Side-chain edits in a nanobody against a BolA family regulator

The target was a BolA family transcriptional regulator from Cyanophyceae.

Target sequence: MDATATIKTILQEKIGATIVEIEDRSDLHKHHQGRMNAPVGSGHYDAIVVAASFAGKTMMQQHRMVYAALSDQMQTTIHALSLKTYTPEQWQQI

Starting nanobody, numbered sequentially: EVQLVESGGGVVQPGGSLRLSCAASGFTVGSSVMSWVRQAPGKGPEWVSRIYSEAGTTYYADSVKGRFTISRDNSKNTLYLQMNSLRPEDTALYYCARWDFSLGRFTSSSQGTLVTVSS

Here is the predicted structure of the unmutated complex.
Amino acid sequence: MDATATIKTILQEKIGATIVEIEDRSDLHKHHQGRMNAPVGSGHYDAIVVAASFAGKTMMQQHRMVYAALSDQMQTTIHALSLKTYTPEQWQQI
Amino acid sequence: EVQLVESGGGVVQPGGSLRLSCAASGFTVGSSVMSWVRQAPGKGPEWVSRIYSEAGTTYYADSVKGRFTISRDNSKNTLYLQMNSLRPEDTALYYCARWDFSLGRFTSSSQGTLVTVSS
């Protein structure tokens, strides 16, 4: 199971996320950049996370919920994780 | 340079169908979160459909569920919106937009394509 599928499953299970969209930023360097510039398996991800459990929380609190859910992955497979977090109501209005 | 070019709009009677196309360049549609957005005269923008990069999961606004279908053809780098059972309230300027993660919003580089549903 690849890292993005693992992250999605954990957030669905631990946070009740209804939408988890994950981009591995390594794909942004498919124009023959060396692995040192954006190596495959660098662990750099951008993620959209939508969950009702974010209601009433600040963005920083929402981000802390995500980082806590992924604490093992943050120590192993995730080198950097950038987040956009929303309630379902917020996501519908974007 | 990111570019989105819509086509396929026109004038149809209620109950009719149209298929909109959004040809993309400067990025890969299949690796992006894409949206169709419409703006009726004098109204604010309203998203109608989204397609996510992983697995191609699709979502629809309640007002269009069961009538519109979003799809993509990655070999042509093109996004589509099949619109069936059109109603006068579907009259709007339609455009496609790409999720820009750094800005935290959908962005578009185009003027859109006009759909008019009138008897």

However plausible, the structures and binding effects described here were all computed rather than measured.

The first step, p.Trp99Thr, replaced a binder tryptophan that lay against target Ile48, Tyr86 and Trp91. With threonine in place, predicted engagement was far worse than for the starting design, which remained the template. No reliable binding pose emerged, probably because threonine could not cover the hydrophobic surface that the indole had spanned.

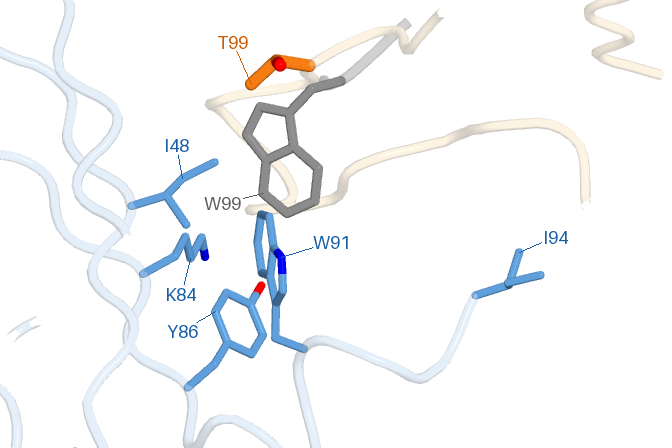
The p.Trp99Thr edit, with the old side chain gray, the new one orange, and target Ile48, Tyr86, Trp91 and Ile94 blue. Each close-up shows one of several predicted models, with close polar atoms joined by dashes; only those that persist from model to model count as bonds in the text.

Next, p.Val33Leu lengthened a side chain that touched target Glu21. Interaction was predicted to be favoured, and this variant became the template. Leucine kept that contact, added a backbone hydrogen bond to Glu21 and reached target Trp91, suggesting that it filled the space better. Elsewhere, binder Glu54 gained a salt bridge to target Lys8, and binder Phe101 traded packing on target Ser82, Leu83 and Lys84 for Glu23.

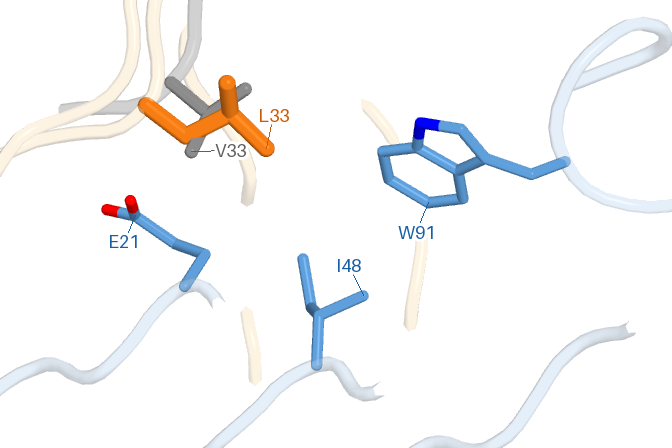
The p.Val33Leu edit with target Glu21, Ile48 and Trp91.

The edit p.Ser31Tyr enlarged a residue with no stable target contact. The binding prediction was essentially unchanged, and the template kept serine. Tyrosine only grazed target Glu23, apparently too little to matter, while binder Glu54 stopped packing against target Lys8.

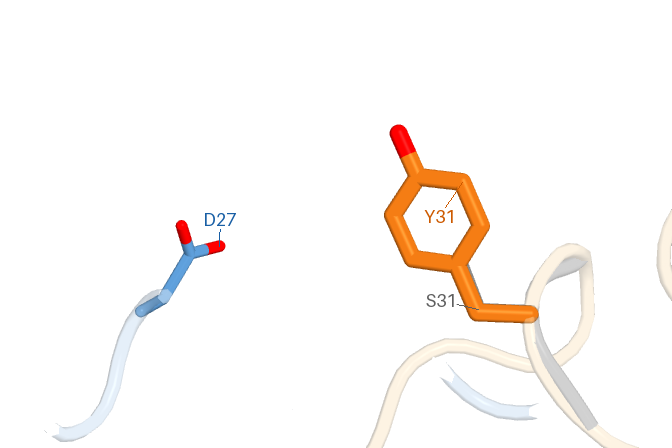
The p.Ser31Tyr edit with target Asp27.

In p.Tyr52Lys, the outgoing tyrosine rested on target Ile19, Glu21 and Trp91 and hydrogen-bonded to that tryptophan. With lysine there, modelled engagement was worse than the template's. Lysine formed a salt bridge with Glu21 but lost Ile19 and Trp91. Binder Arg50 also stopped packing on Trp91, and binder Phe101 regained its earlier contacts. The new charge pair seemingly could not repay the lost aromatic packing.

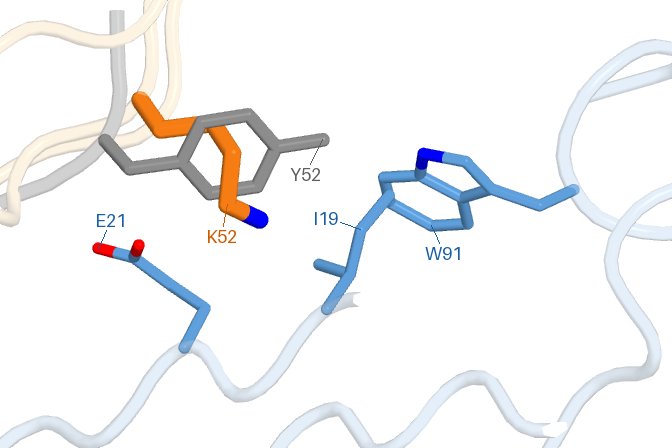
The p.Tyr52Lys edit with target Ile19, Glu21 and Trp91.

Then p.Phe106Tyr added a hydroxyl to a ring that leaned on target Ile94. Interaction was predicted to be strongly disfavoured, so phenylalanine stayed. The variant could not be placed on the target with confidence. The hydroxyl may have lacked room or a polar partner, though the contacts did not explain so large a loss.

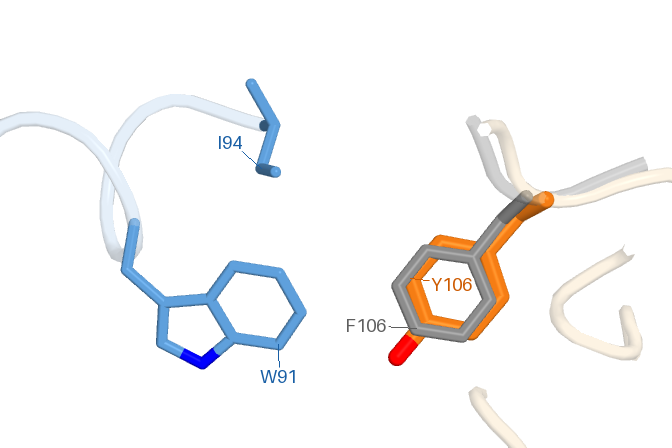
The p.Phe106Tyr edit with target Trp91 and Ile94.

With p.Tyr52Asn, a small amide replaced the ring that touched target Ile19, Glu21 and Trp91. Predicted binding weakened relative to the template. Asparagine hydrogen-bonded to Glu21 but reached neither hydrophobic residue, and binder Arg50 and Phe106 lost their packing on target Trp91 and Ile94, respectively. Binder Arg98 gained a salt bridge to target Glu23, yet polar gains again seemed a poor exchange for the ring.

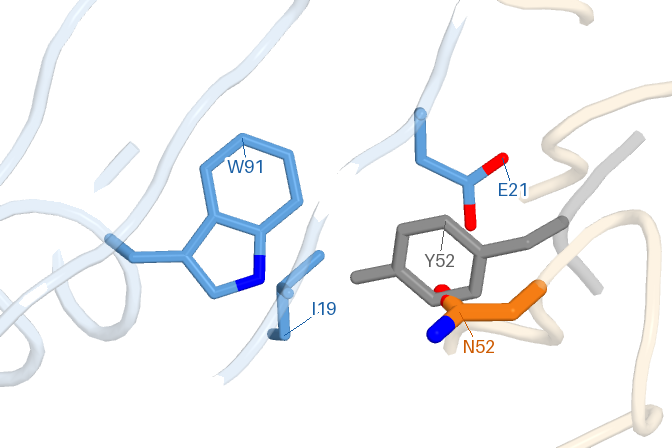
The p.Tyr52Asn edit with target Ile19, Glu21 and Trp91.

The step p.Phe101Lys changed a residue lying across target Glu23, Asp46, Ala47 and Ile48. With lysine in place, the nanobody was expected to engage far worse than the template did. No dependable pose was found. Although the acidic neighbours might seem to invite a positive charge, this spot probably needed a flat, nonpolar face against the strands.

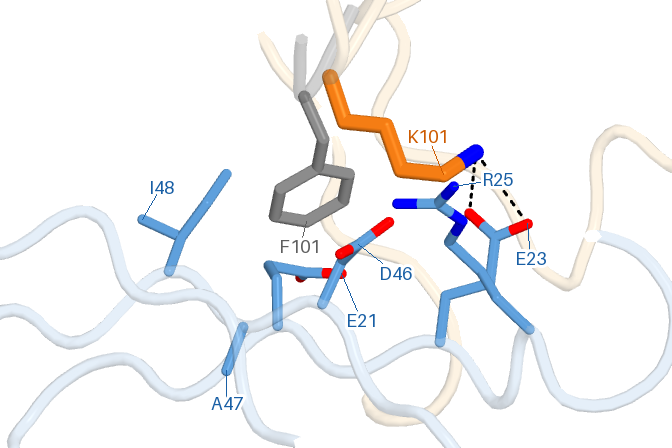
The p.Phe101Lys edit with target Glu23, Asp46, Ala47 and Ile48.

In p.Gly26Leu, a side chain was added where glycine had made no lasting target contact. The modelled interaction was largely unaffected, and the edit was set aside. Leucine found no partner either, presumably because it lay outside the interface.

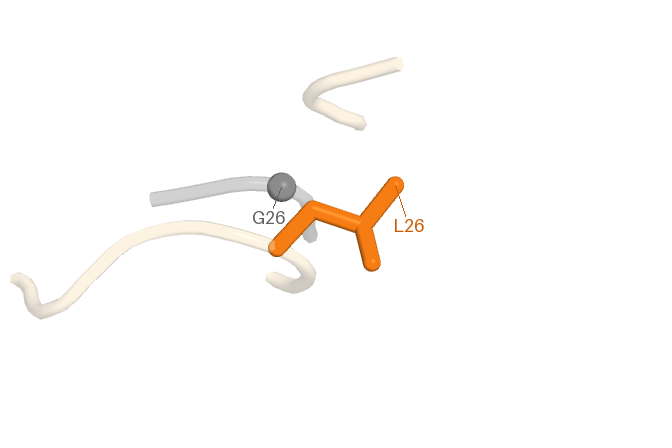
The p.Gly26Leu edit, with no target residue near enough to draw.

The edit p.Ser31Pro returned to the serine that lacked a steady partner on the target. Predicted binding stayed about level with the template, which was retained. Proline merely brushed target Glu21 and Glu23, so, as with tyrosine, this looked like a tolerant position on the rim.

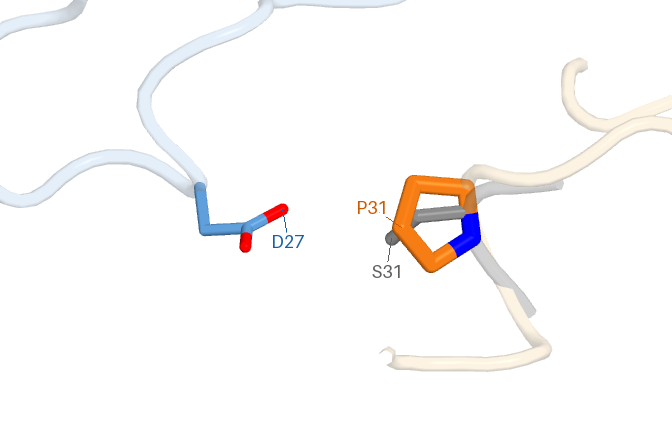
The p.Ser31Pro edit with target Asp27.

Next door, p.Gly30Ser altered another residue without a persistent target contact. With serine there, computed engagement was about as good as the template's, and glycine was kept. Serine also stayed clear of the target, which likely accounted for the indifference.

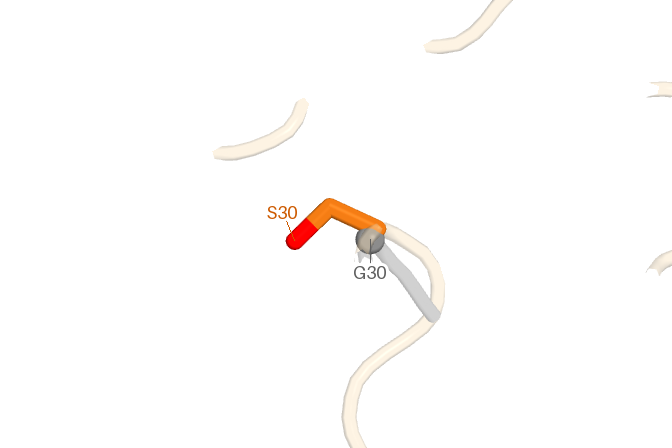
The p.Gly30Ser edit, with no target residue close enough to show.

Then p.Tyr59Arg replaced a ring that sat against target Ile19. Interaction was predicted to be favoured, and the variant became the template. Arginine made only glancing contact with target Thr18 and Ile19, which did not explain the gain. Longer-range attraction to the target's acidic residues was one possibility.

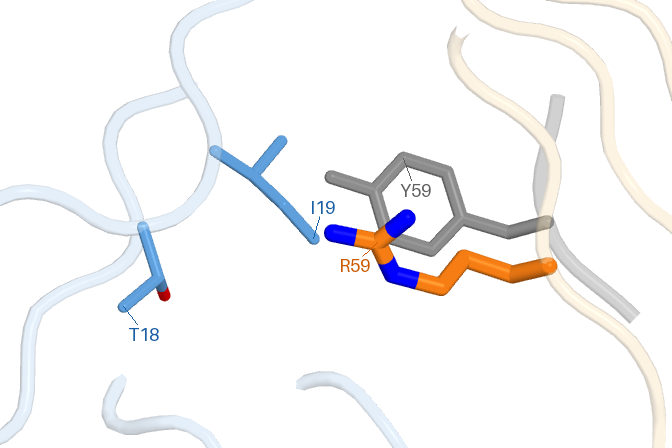
The p.Tyr59Arg edit with target Thr18 and Ile19.

The step p.Trp99Val removed an indole that by now touched target Ile48, Trp91 and Ile94. The binding prediction fell far below the template's, and no trustworthy pose remained. Since nonpolar valine fared like the similarly shaped threonine, the loss of a broad aromatic surface probably mattered more than polarity.

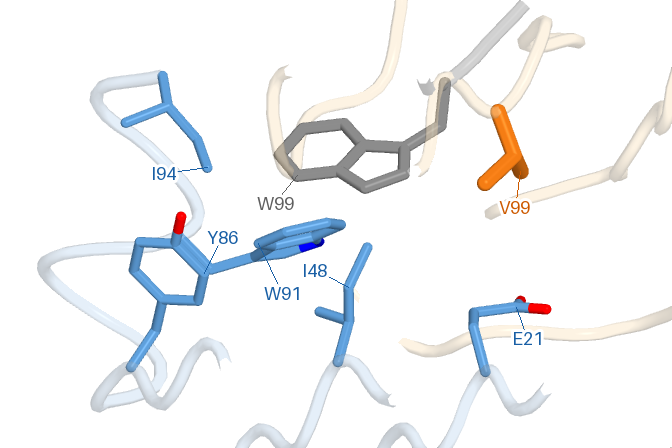
The p.Trp99Val edit with target Ile48, Tyr86, Trp91 and Ile94.

In p.Thr57Leu, the original threonine had no consistent contact with the target. With leucine in place, predicted engagement was better, and the edit joined the template. Leucine made no steady contact either, leaving the gain unexplained, although an indirect effect on the binder loop carrying Tyr52 and Ser53 was conceivable.

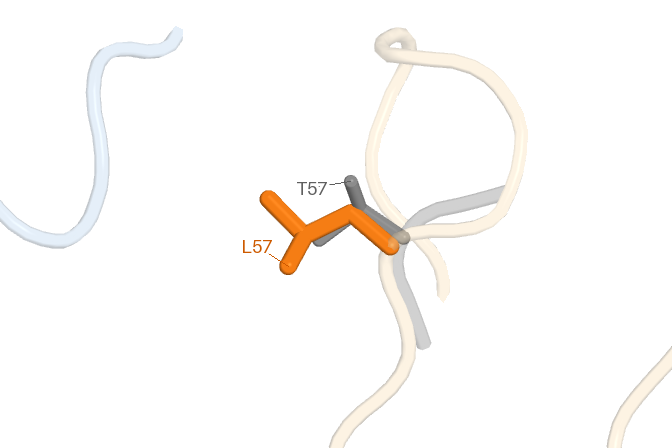
The p.Thr57Leu edit, with no target residue near enough to draw.

The edit p.Tyr52Arg exchanged the tyrosine that, in this template, contacted target Ile19 and Trp91 and hydrogen-bonded to the latter. Interaction was predicted to be strongly disfavoured, so tyrosine stayed. The complex could not be modelled with confidence. Like lysine and asparagine, arginine presumably failed to reproduce the ring's fit against those hydrophobic residues.

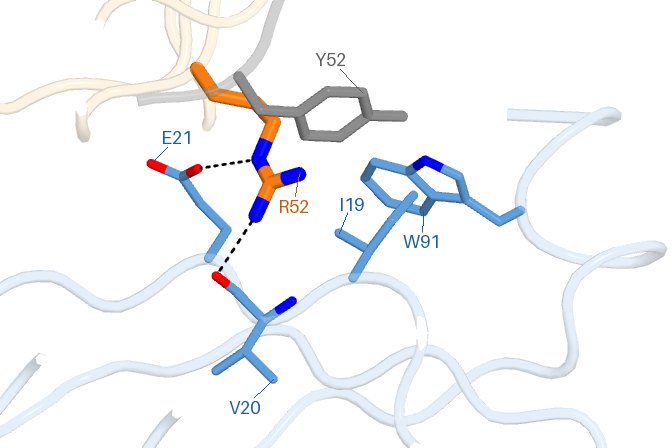
The p.Tyr52Arg edit with target Ile19, Val20, Glu21 and Trp91.

With p.Leu33Asp, an acid replaced the leucine nestled against target Glu21 and Trp91. Predicted binding was much weaker than the template's, and there was no convincing pose. Aspartate likely gave up the nonpolar packing and may also have repelled Glu21.

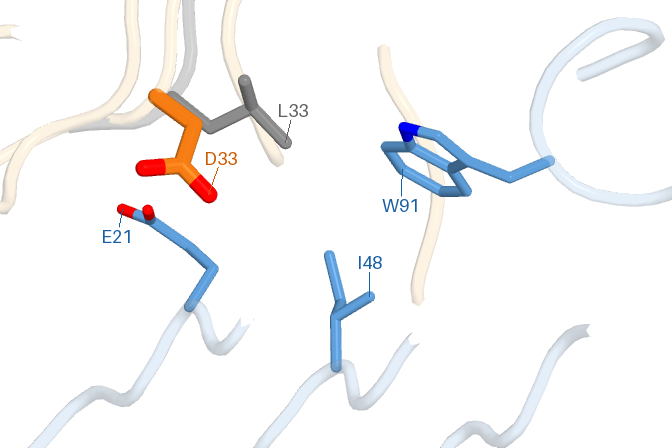
The p.Leu33Asp variant laid onto the earlier design's pose, with target Glu21, Ile48 and Trp91.

The step p.Leu33Arg put the opposite charge where leucine met target Glu21 and Trp91. With arginine there, modelled engagement was far worse than the template's, again without a reliable pose. Because both charges failed, repulsion alone was an unlikely explanation, and the position appeared to need a modestly sized hydrophobic side chain.

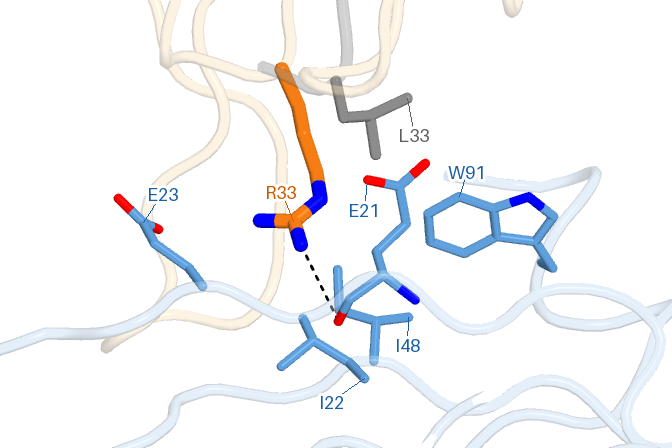
The p.Leu33Arg edit with target Glu21, Glu23, Ile48 and Trp91.

The best design overall carried p.Val33Leu + p.Thr57Leu + p.Tyr59Arg. Its predicted binding ranked far above that of the starting nanobody, and its interface was modelled with moderate confidence.

Final sequence: EVQLVESGGGVVQPGGSLRLSCAASGFTVGSSLMSWVRQAPGKGPEWVSRIYSEAGLTRYADSVKGRFTISRDNSKNTLYLQMNSLRPEDTALYYCARWDFSLGRFTSSSQGTLVTVSS

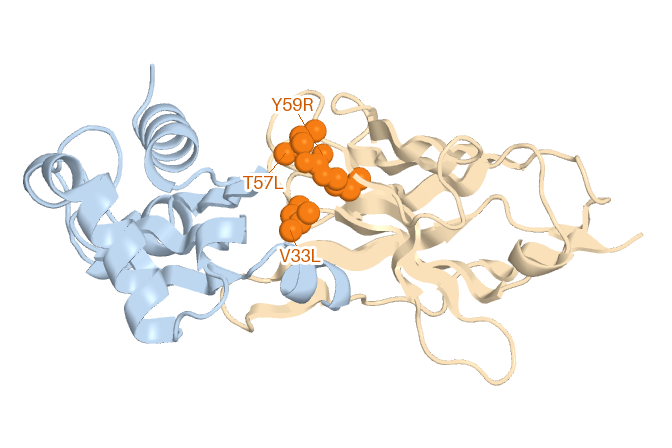
The whole final complex, with the target pale blue, the binder pale orange and the side chains that differ from the start as orange spheres.

Taken together, the predictions favoured a binder that covered target Ile19, Ile48, Trp91 and Ile94 with aromatic and aliphatic side chains. On the binder, that meant Leu33 against target Glu21 and Trp91, Tyr52 against target Ile19 and Trp91, Trp99 across target Ile48, Trp91 and Ile94, Phe101 over the strands around target Ala47, and Phe106 against target Ile94. Hydrogen bonds ran from binder Trp47 and Arg50 to the target's C-terminal backbone, and from binder Ser53 to target Glu21, though these positions were never varied.

Outside that core, the predictions preferred leucine at binder position 57 and arginine at 59, for unclear reasons, and were indifferent to the edits tried at 26, 30 and 31. They argued against shrinking binder Trp99, adding a hydroxyl to Phe106, or trading the packing at 33, 52 or 101 for a charged side chain (or, at 52, a small polar one), even with acidic target residues close by.